# Recognizing exposed backbone and nonpolar side chains on a DUF4440 protein

A surface that mixes nonpolar side chains with exposed peptide backbone poses a double problem: a partner must cover the greasy groups without stranding the polar ones away from water. The DUF4440 domain-containing protein from Limosilactobacillus presented such a site, built mostly of strands and loops rich in tryptophan, threonine and glycine. Its partner here was a 73-residue minibinder with an N-terminal loop and two helices.

Target sequence: MTRSDEEAVVEIYRAENRAMVERDQATLERILAETMTLTHMTGYVQPRQEWIAQIMDGKMKYYSSTEERVFDVVVEGYQASLVGQNRVKASVWGGGVSTWPLQMRVNLKRQAGRWQIVSQVASTY

Starting binder sequence: SNESNPNLAKFTKAELKGFIKYLRRFLKVLKGKIAEIEAKGVKSDRDIEKLAEKNAYIDRTERQLAEAIEALQ

Backbone model:
């Protein structure tokens, strides 16, 4: 069965969370647009390349990510957005391990028949 | 808007303490990077831009830290 665009963008969000924990660079490079930025809770706007590198070198250690909700899924032509709520256990920039109720606002675009994340903003719920 | 807006009122005390540690670590990283740039004898225009950007992050992070500490009260 062909997956709807709504289901496809939700699966990309879920694949991202799995790839963060598994340190799966190939998946992150596939689902994140080259120009993607991640805005952290501090307001820091981190480029895709820096974020992936920090996952791979351990500066961003994600131990688990447990999905609680995905909602406000909107697809309009070649653009989409969603809100995801996960409890994320992480150690960031050498800090201690903490678990966060992360709310992500995720924006996606479809190019060449596939969806990619073009920006995402972290807050809490 | 791409601005982060964490809801500190909904954090547990454990989450607030963890967030405070996170903010302090980020401040330490920012100040370290600033010190590296300031130790250069001659600063490029890009160095000056990086200093301004990092100082803006420090200002924002210090405000978040003050709010998180207040939320623990």

All structures were computed, so every effect on binding is a prediction rather than a measurement. Each mutant was made from the current lead, the best binder up to that point, beginning with the starting design.

## 1. Tyr22Gly

Tyr22, in the binder's first helix, lay against target Met41, Thr42, Val92, Trp93 and Trp100. Predicted binding by the Tyr22Gly mutant trailed that of the current lead by a wide margin. The mutant could not be placed reliably on the target. Glycine probably left this largely nonpolar patch uncovered, and may also have destabilized the helix.

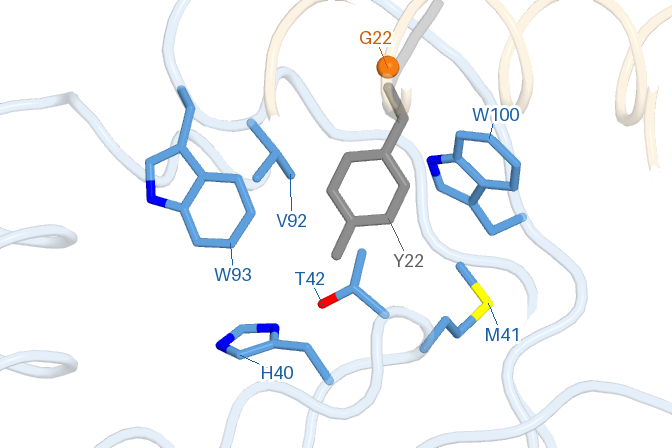
Tyr22Gly laid onto the earlier design's pose, with the old side chain gray, the new residue orange and target His40, Met41, Thr42, Val92, Trp93 and Trp100 blue. Here and below, any dashes link polar atoms that lie close in one sampled model; some don't hold up in repeat predictions, and the text doesn't count them.

## 2. Glu15Lys

Binder Glu15, early in the first helix, touched target Pro101. Predicted binding after Glu15Lys was reduced, and no dependable bound arrangement emerged. Charge reversal may have been unfavorable here, although contact with an uncharged proline did not explain the loss.

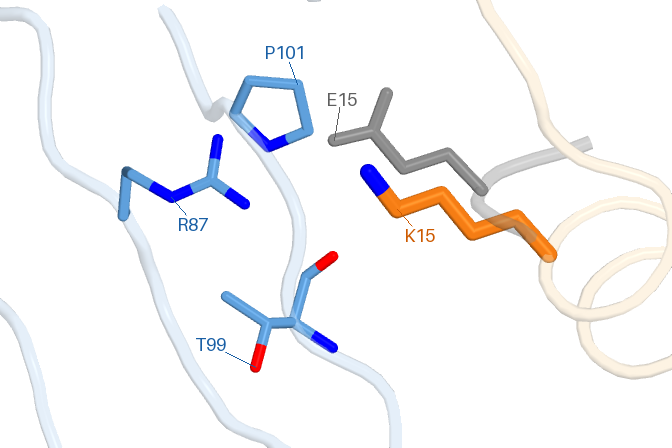
Glu15Lys with target Arg87, Thr99 and Pro101.

## 3. Arg25Leu

Arg25 of the binder's first helix rested on target Trp93 and hydrogen-bonded to its backbone. With Arg25Leu, the binder's modelled hold became looser. Its position on the target was uncertain. Leucine offered hydrocarbon surface but no side-chain donor, so the missing hydrogen bond was a plausible cause.

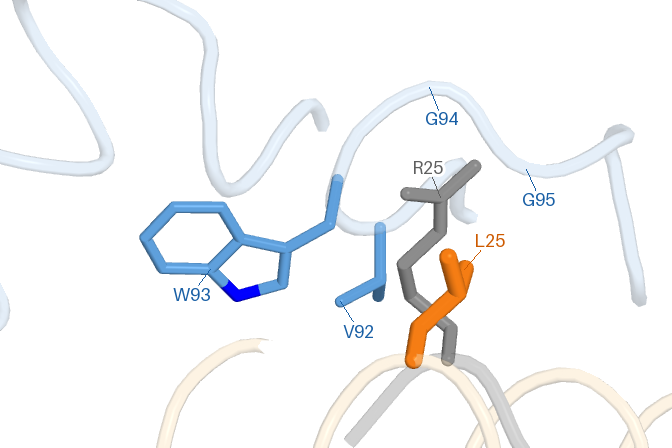
Arg25Leu with target Val92, Trp93, Gly94 and Gly95.

## 4. Tyr22Leu

This edit put a smaller, branched side chain where binder Tyr22 met target Met41, Thr42, Val92, Trp93 and Trp100. Computed binding by Tyr22Leu surpassed that of the starting design, and the mutant became the current lead. Leu22 touched only target Thr42 and Val92. Taken with the glycine result, this suggested that the position needed nonpolar bulk but accommodated leucine more comfortably than a long phenolic ring.

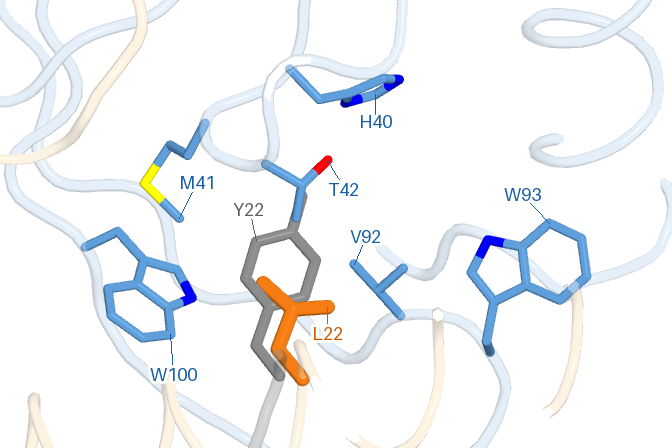
Tyr22Leu with target His40, Met41, Thr42, Val92, Trp93 and Trp100.

## 5. Tyr57Asn

In the binder's second helix, Tyr57 leaned on target Tyr44 and hydrogen-bonded to the backbone of target Val45. Expected binding fell after Tyr57Asn. Asn57 only grazed Tyr44 and made no bond to Val45. Its amide was apparently too short to substitute for either the ring or the hydroxyl.

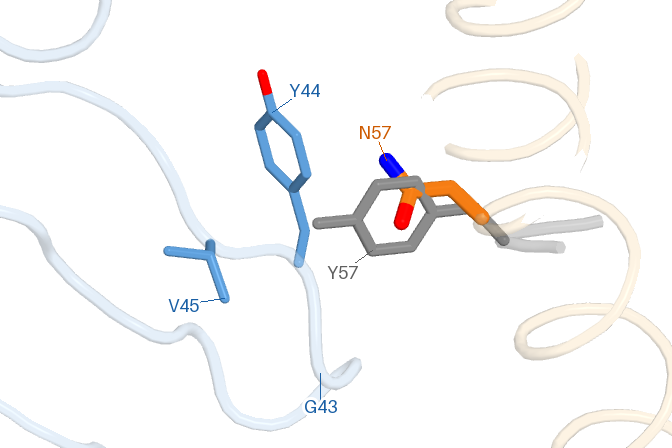
Tyr57Asn with target Gly43, Tyr44 and Val45.

## 6. Val29Phe

Binder Val29, in the first helix, contacted target Trp93. Val29Phe left the predicted hold neither tighter nor looser and was not retained. The new ring reached target Tyr44 as well as Trp93, but the cost of fitting it may have offset the added contact.

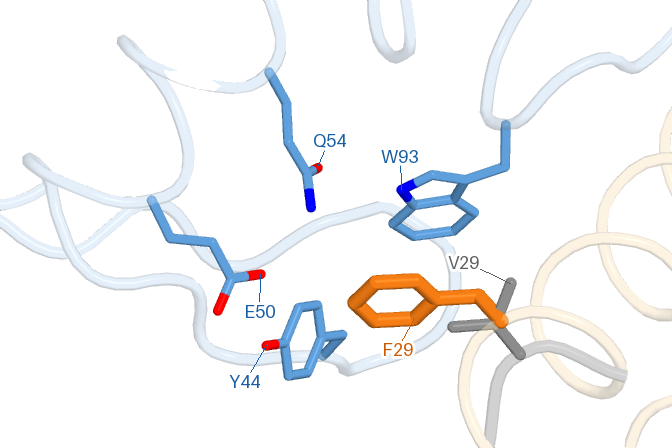
Val29Phe with target Tyr44, Glu50, Gln54 and Trp93.

## 7. Tyr57Phe

This edit removed only the hydroxyl from binder Tyr57, the partner of target Tyr44 and the Val45 backbone. Predicted binding by Tyr57Phe fell far behind that of the current lead. Phe57 lay against target Gly43 and Tyr44, but the hydrogen bond was gone. The ring may have screened a polar backbone group from water without giving it a partner, which would account for a larger loss than with asparagine.

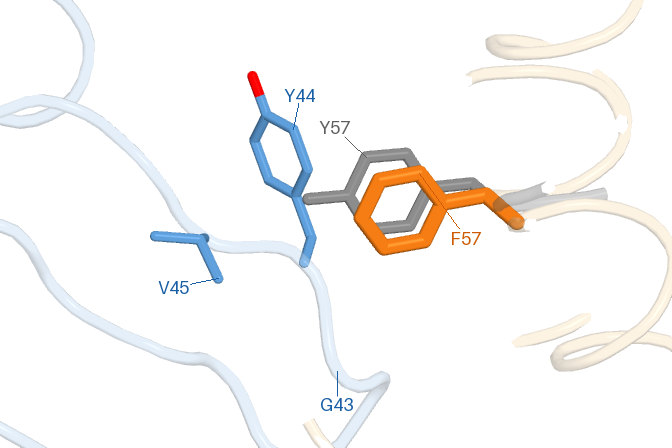
Tyr57Phe with target Gly43, Tyr44 and Val45.

## 8. Glu3Gln

Glu3, in the binder's N-terminal loop, brushed target Ala122 and Ser123. Computed binding after Glu3Gln was essentially unchanged, and the current lead stood. Gln3 made no lasting contact with the target, suggesting that the original negative charge had mattered little.

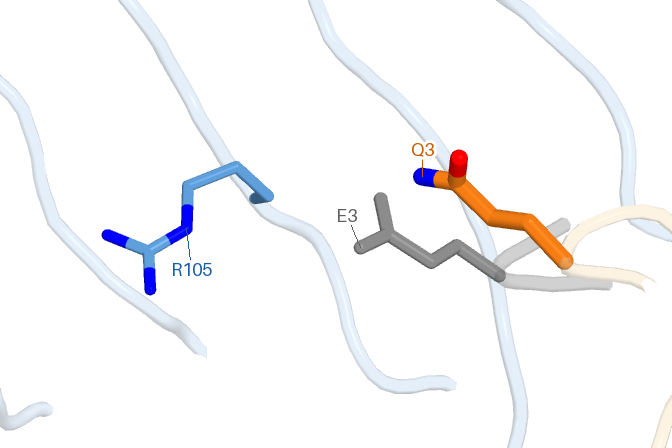
Glu3Gln with target Arg105.

## 9. Tyr57Trp

A larger aromatic group replaced binder Tyr57 at its contact with target Tyr44 and the Val45 backbone. Tyr57Trp made the modelled hold much looser, and no trustworthy complex was obtained. Although indole can donate a hydrogen bond, its shape and donor position probably could not reproduce the geometry of tyrosine.

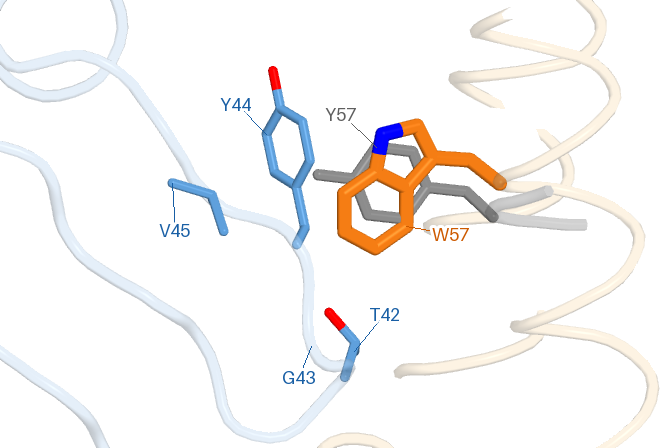
Tyr57Trp with target Thr42, Gly43, Tyr44 and Val45.

## 10. Lys21Tyr

Lys21, in the binder's first helix, made glancing contact with target Gly95. Expected binding by Lys21Tyr trailed that of the current lead. Tyr21 settled more fully against Gly95, so contact alone did not explain the decline. A bulky ring may have been a poor partner for the exposed backbone of this loop.

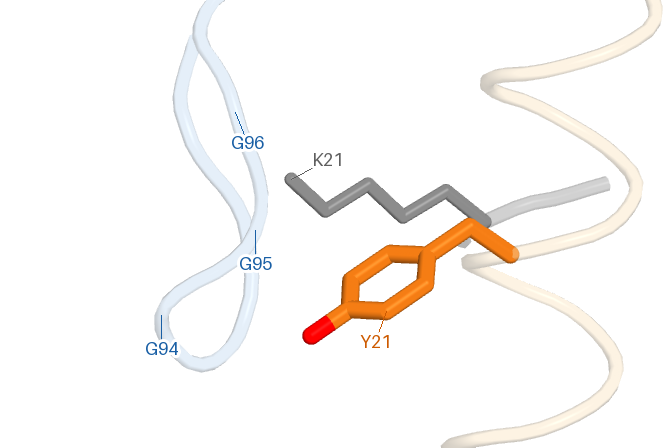
Lys21Tyr with target Gly94, Gly95 and Gly96.

## 11. Pro6Ser

Pro6 of the binder's loop sat against target Met41 and Thr124. Predicted binding after Pro6Ser stayed about the same, and the edit was not kept. Ser6 had no persistent target contact, but binder Lys10 now met target Thr124 and Tyr125, and binder Glu15 met target Pro101. The loop appeared to have traded one set of contacts for another of similar worth.

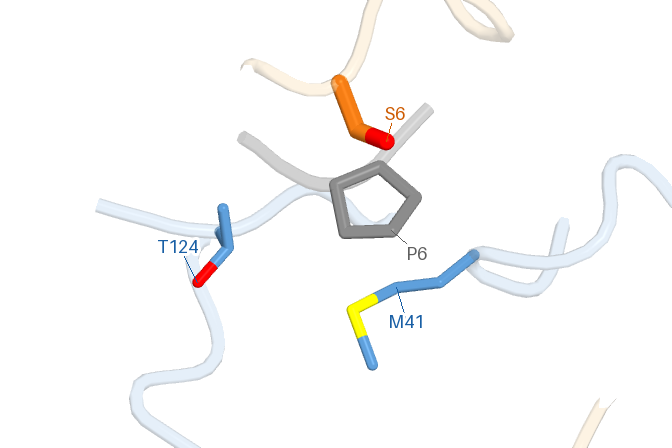
Pro6Ser with target Met41 and Thr124.

## 12. Glu3Pro

Proline, which restricts backbone motion, replaced binder Glu3 where it skimmed target Ala122 and Ser123. Modelled binding by Glu3Pro resembled that of the current lead, which stayed in place. Pro3 only brushed target Val121, Ala122 and Ser123, presumably too lightly to matter.

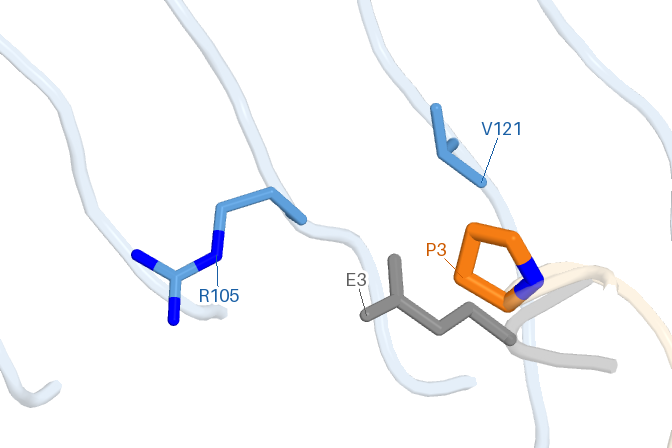
Glu3Pro with target Arg105 and Val121.

## 13. Phe19Asp

Phe19, in the binder's first helix, nestled against target Met41 and Trp100. With Phe19Asp, the predicted hold was far looser, and the binder had no well-defined placement. The likely cause was the loss of aromatic packing, compounded by the cost of stripping water from a carboxylate beside nonpolar groups.

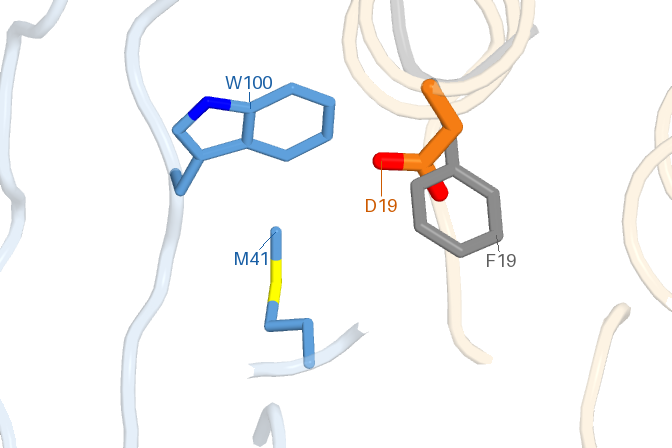
Phe19Asp laid onto the earlier design's pose, with target Met41 and Trp100.

## 14. Glu3Tyr

A phenolic side chain replaced binder Glu3, which had marginal contact with target Ala122 and Ser123. Computed binding after Glu3Tyr improved, making Tyr22Leu + Glu3Tyr the current lead. Tyr3 lay along target Thr39, Met41, Thr42 and Gly43, and hydrogen-bonded to the backbone of Met41, Thr42 and Gly43. Unlike glutamine or proline, it combined packing with polar recognition of this segment, which probably accounted for the gain.

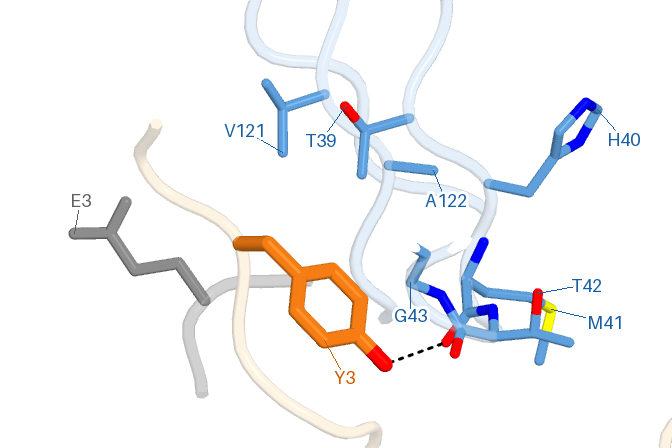
Glu3Tyr with target Thr39 through Gly43, Val121 and Ala122.

## 15. Lys21Asp

In the current lead, binder Lys21 had no sustained contact with the target. Lys21Asp tightened the predicted hold and was carried forward. Asp21 hydrogen-bonded to the backbone of target Gly96, while binder Leu22 gained contact with target Trp93. A short carboxylate, able to accept a bond from a backbone amide, seemed to suit this glycine-rich loop better than lysine or tyrosine.

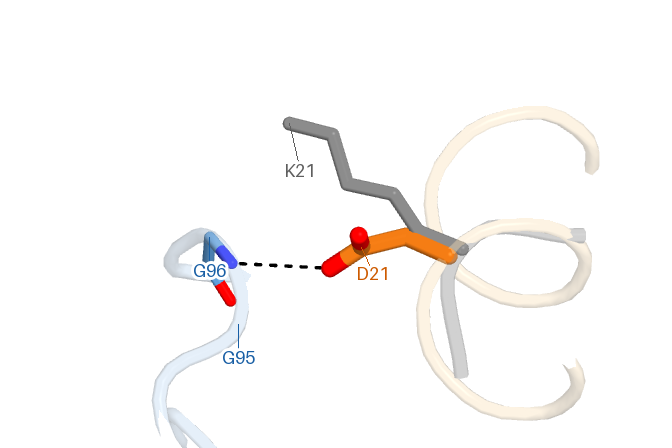
Lys21Asp with target Gly95 and Gly96.

## 16. Lys54Tyr

Lys54, in the binder's second helix, did not consistently touch the target. Predicted binding by Lys54Tyr surpassed that of the current lead, and this edit was also kept. Tyr54 likewise lacked a stable target contact. Elsewhere, binder Phe26 gained contact with target Thr42 and binder Lys33 formed a salt bridge with target Glu50, while binder Gln64 lost its hydrogen bond to the Thr42 backbone. The benefit was probably indirect, perhaps arising from a small shift of the helices.

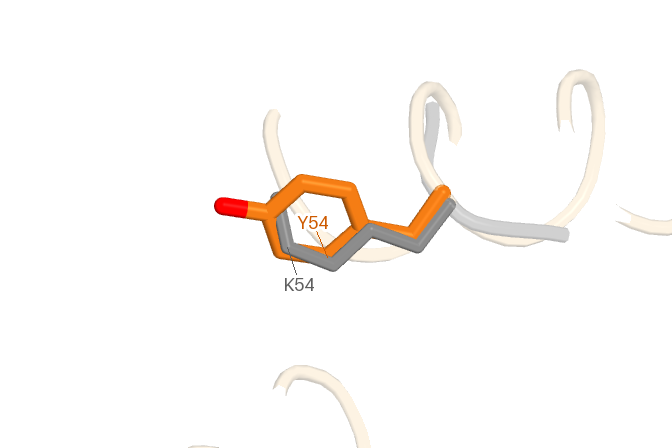
Lys54Tyr, with no target residue close enough to be drawn.

## 17. Phe11Tyr

This edit added a hydroxyl to binder Phe11, a loop residue resting on target Trp100 and Thr124. Expected binding after Phe11Tyr was reduced. Tyr11 merely grazed target Met41 and Thr124, and binder Tyr3 lost its hydrogen bond to the backbone of target Gly43. The hydroxyl may have displaced the ring from Trp100 and disturbed the rest of the binder's loop.

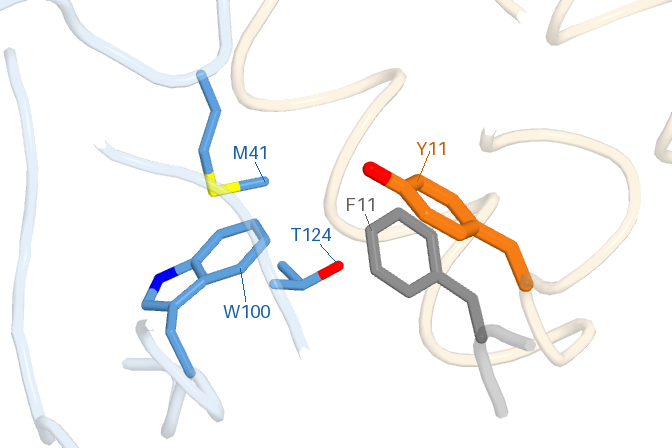
Phe11Tyr with target Met41, Trp100 and Thr124.

## 18. Tyr57Gln

A flexible amide side chain replaced binder Tyr57, which still engaged target Tyr44 and the Val45 backbone. Tyr57Gln loosened the modelled hold. Gln57 scarcely reached Tyr44 and made no bond to Val45, and binder Arg60 lost its hydrogen bond to the backbone of target Gly43. As with asparagine, polarity seemed insufficient without the shape and reach of tyrosine.

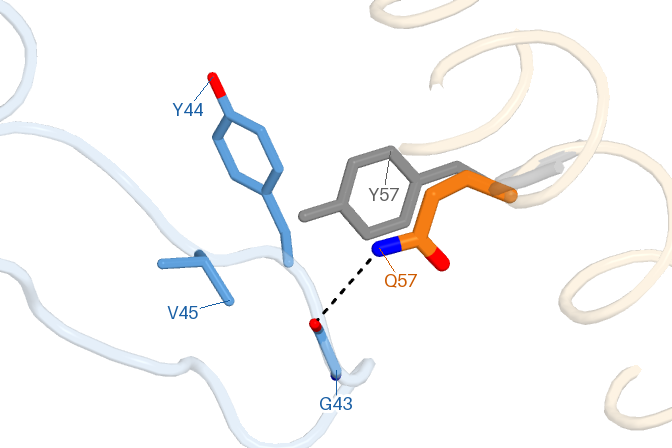
Tyr57Gln with target Gly43, Tyr44 and Val45.

## The final lead and what the site favored

The best design carried Glu3Tyr + Lys21Asp + Tyr22Leu + Lys54Tyr. Its predicted binding far exceeded that of the start, and its interface was modelled with confidence.

Final binder sequence: SNYSNPNLAKFTKAELKGFIDLLRRFLKVLKGKIAEIEAKGVKSDRDIEKLAEYNAYIDRTERQLAEAIEALQ

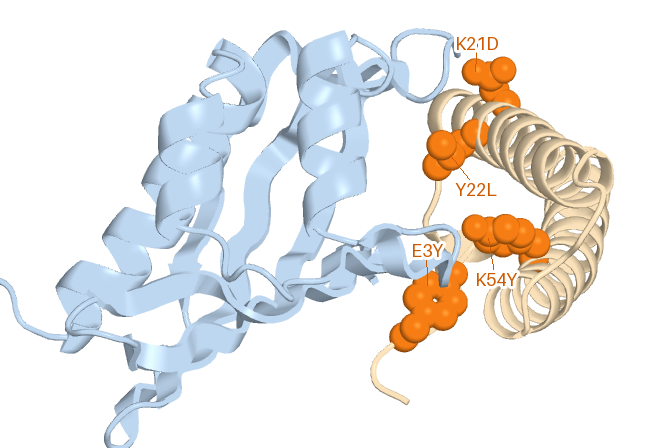
The whole final complex, with the target pale blue, the binder pale orange and the side chains that differ from the start as orange spheres.

The predictions favored nonpolar cover for the target's methionine and tryptophans. Binder Phe11 and Phe19 covered target Trp100, with Phe19 also on Met41, while binder Leu22, Phe26 and Val29 gathered around target Trp93 and binder Leu23 met target Thr42. Medium aliphatic bulk served best at position 22, and a ring at 29 added nothing evident.

Around this core, they favored side chains that hydrogen-bonded to target backbone: binder Tyr3 to Met41 and Gly43, Asp21 to Gly96, Arg25 to Gly94, and Tyr57 to Val45. Tyrosine at binder position 54 appeared to help indirectly. Binder Arg60 bonded to target Gly43 and binder Lys33 paired with target Glu50, although these binder positions, like 23 and 26, were never varied.

The predictions disfavored glycine at binder position 22, aspartate at 19, lysine at 15, leucine at 25, tyrosine at 11 or 21, and every replacement tried for Tyr57. Among rings that touched the target, a hydroxyl was favored where it appeared to find a backbone partner, as at 57, and disfavored where it found none, as at 11.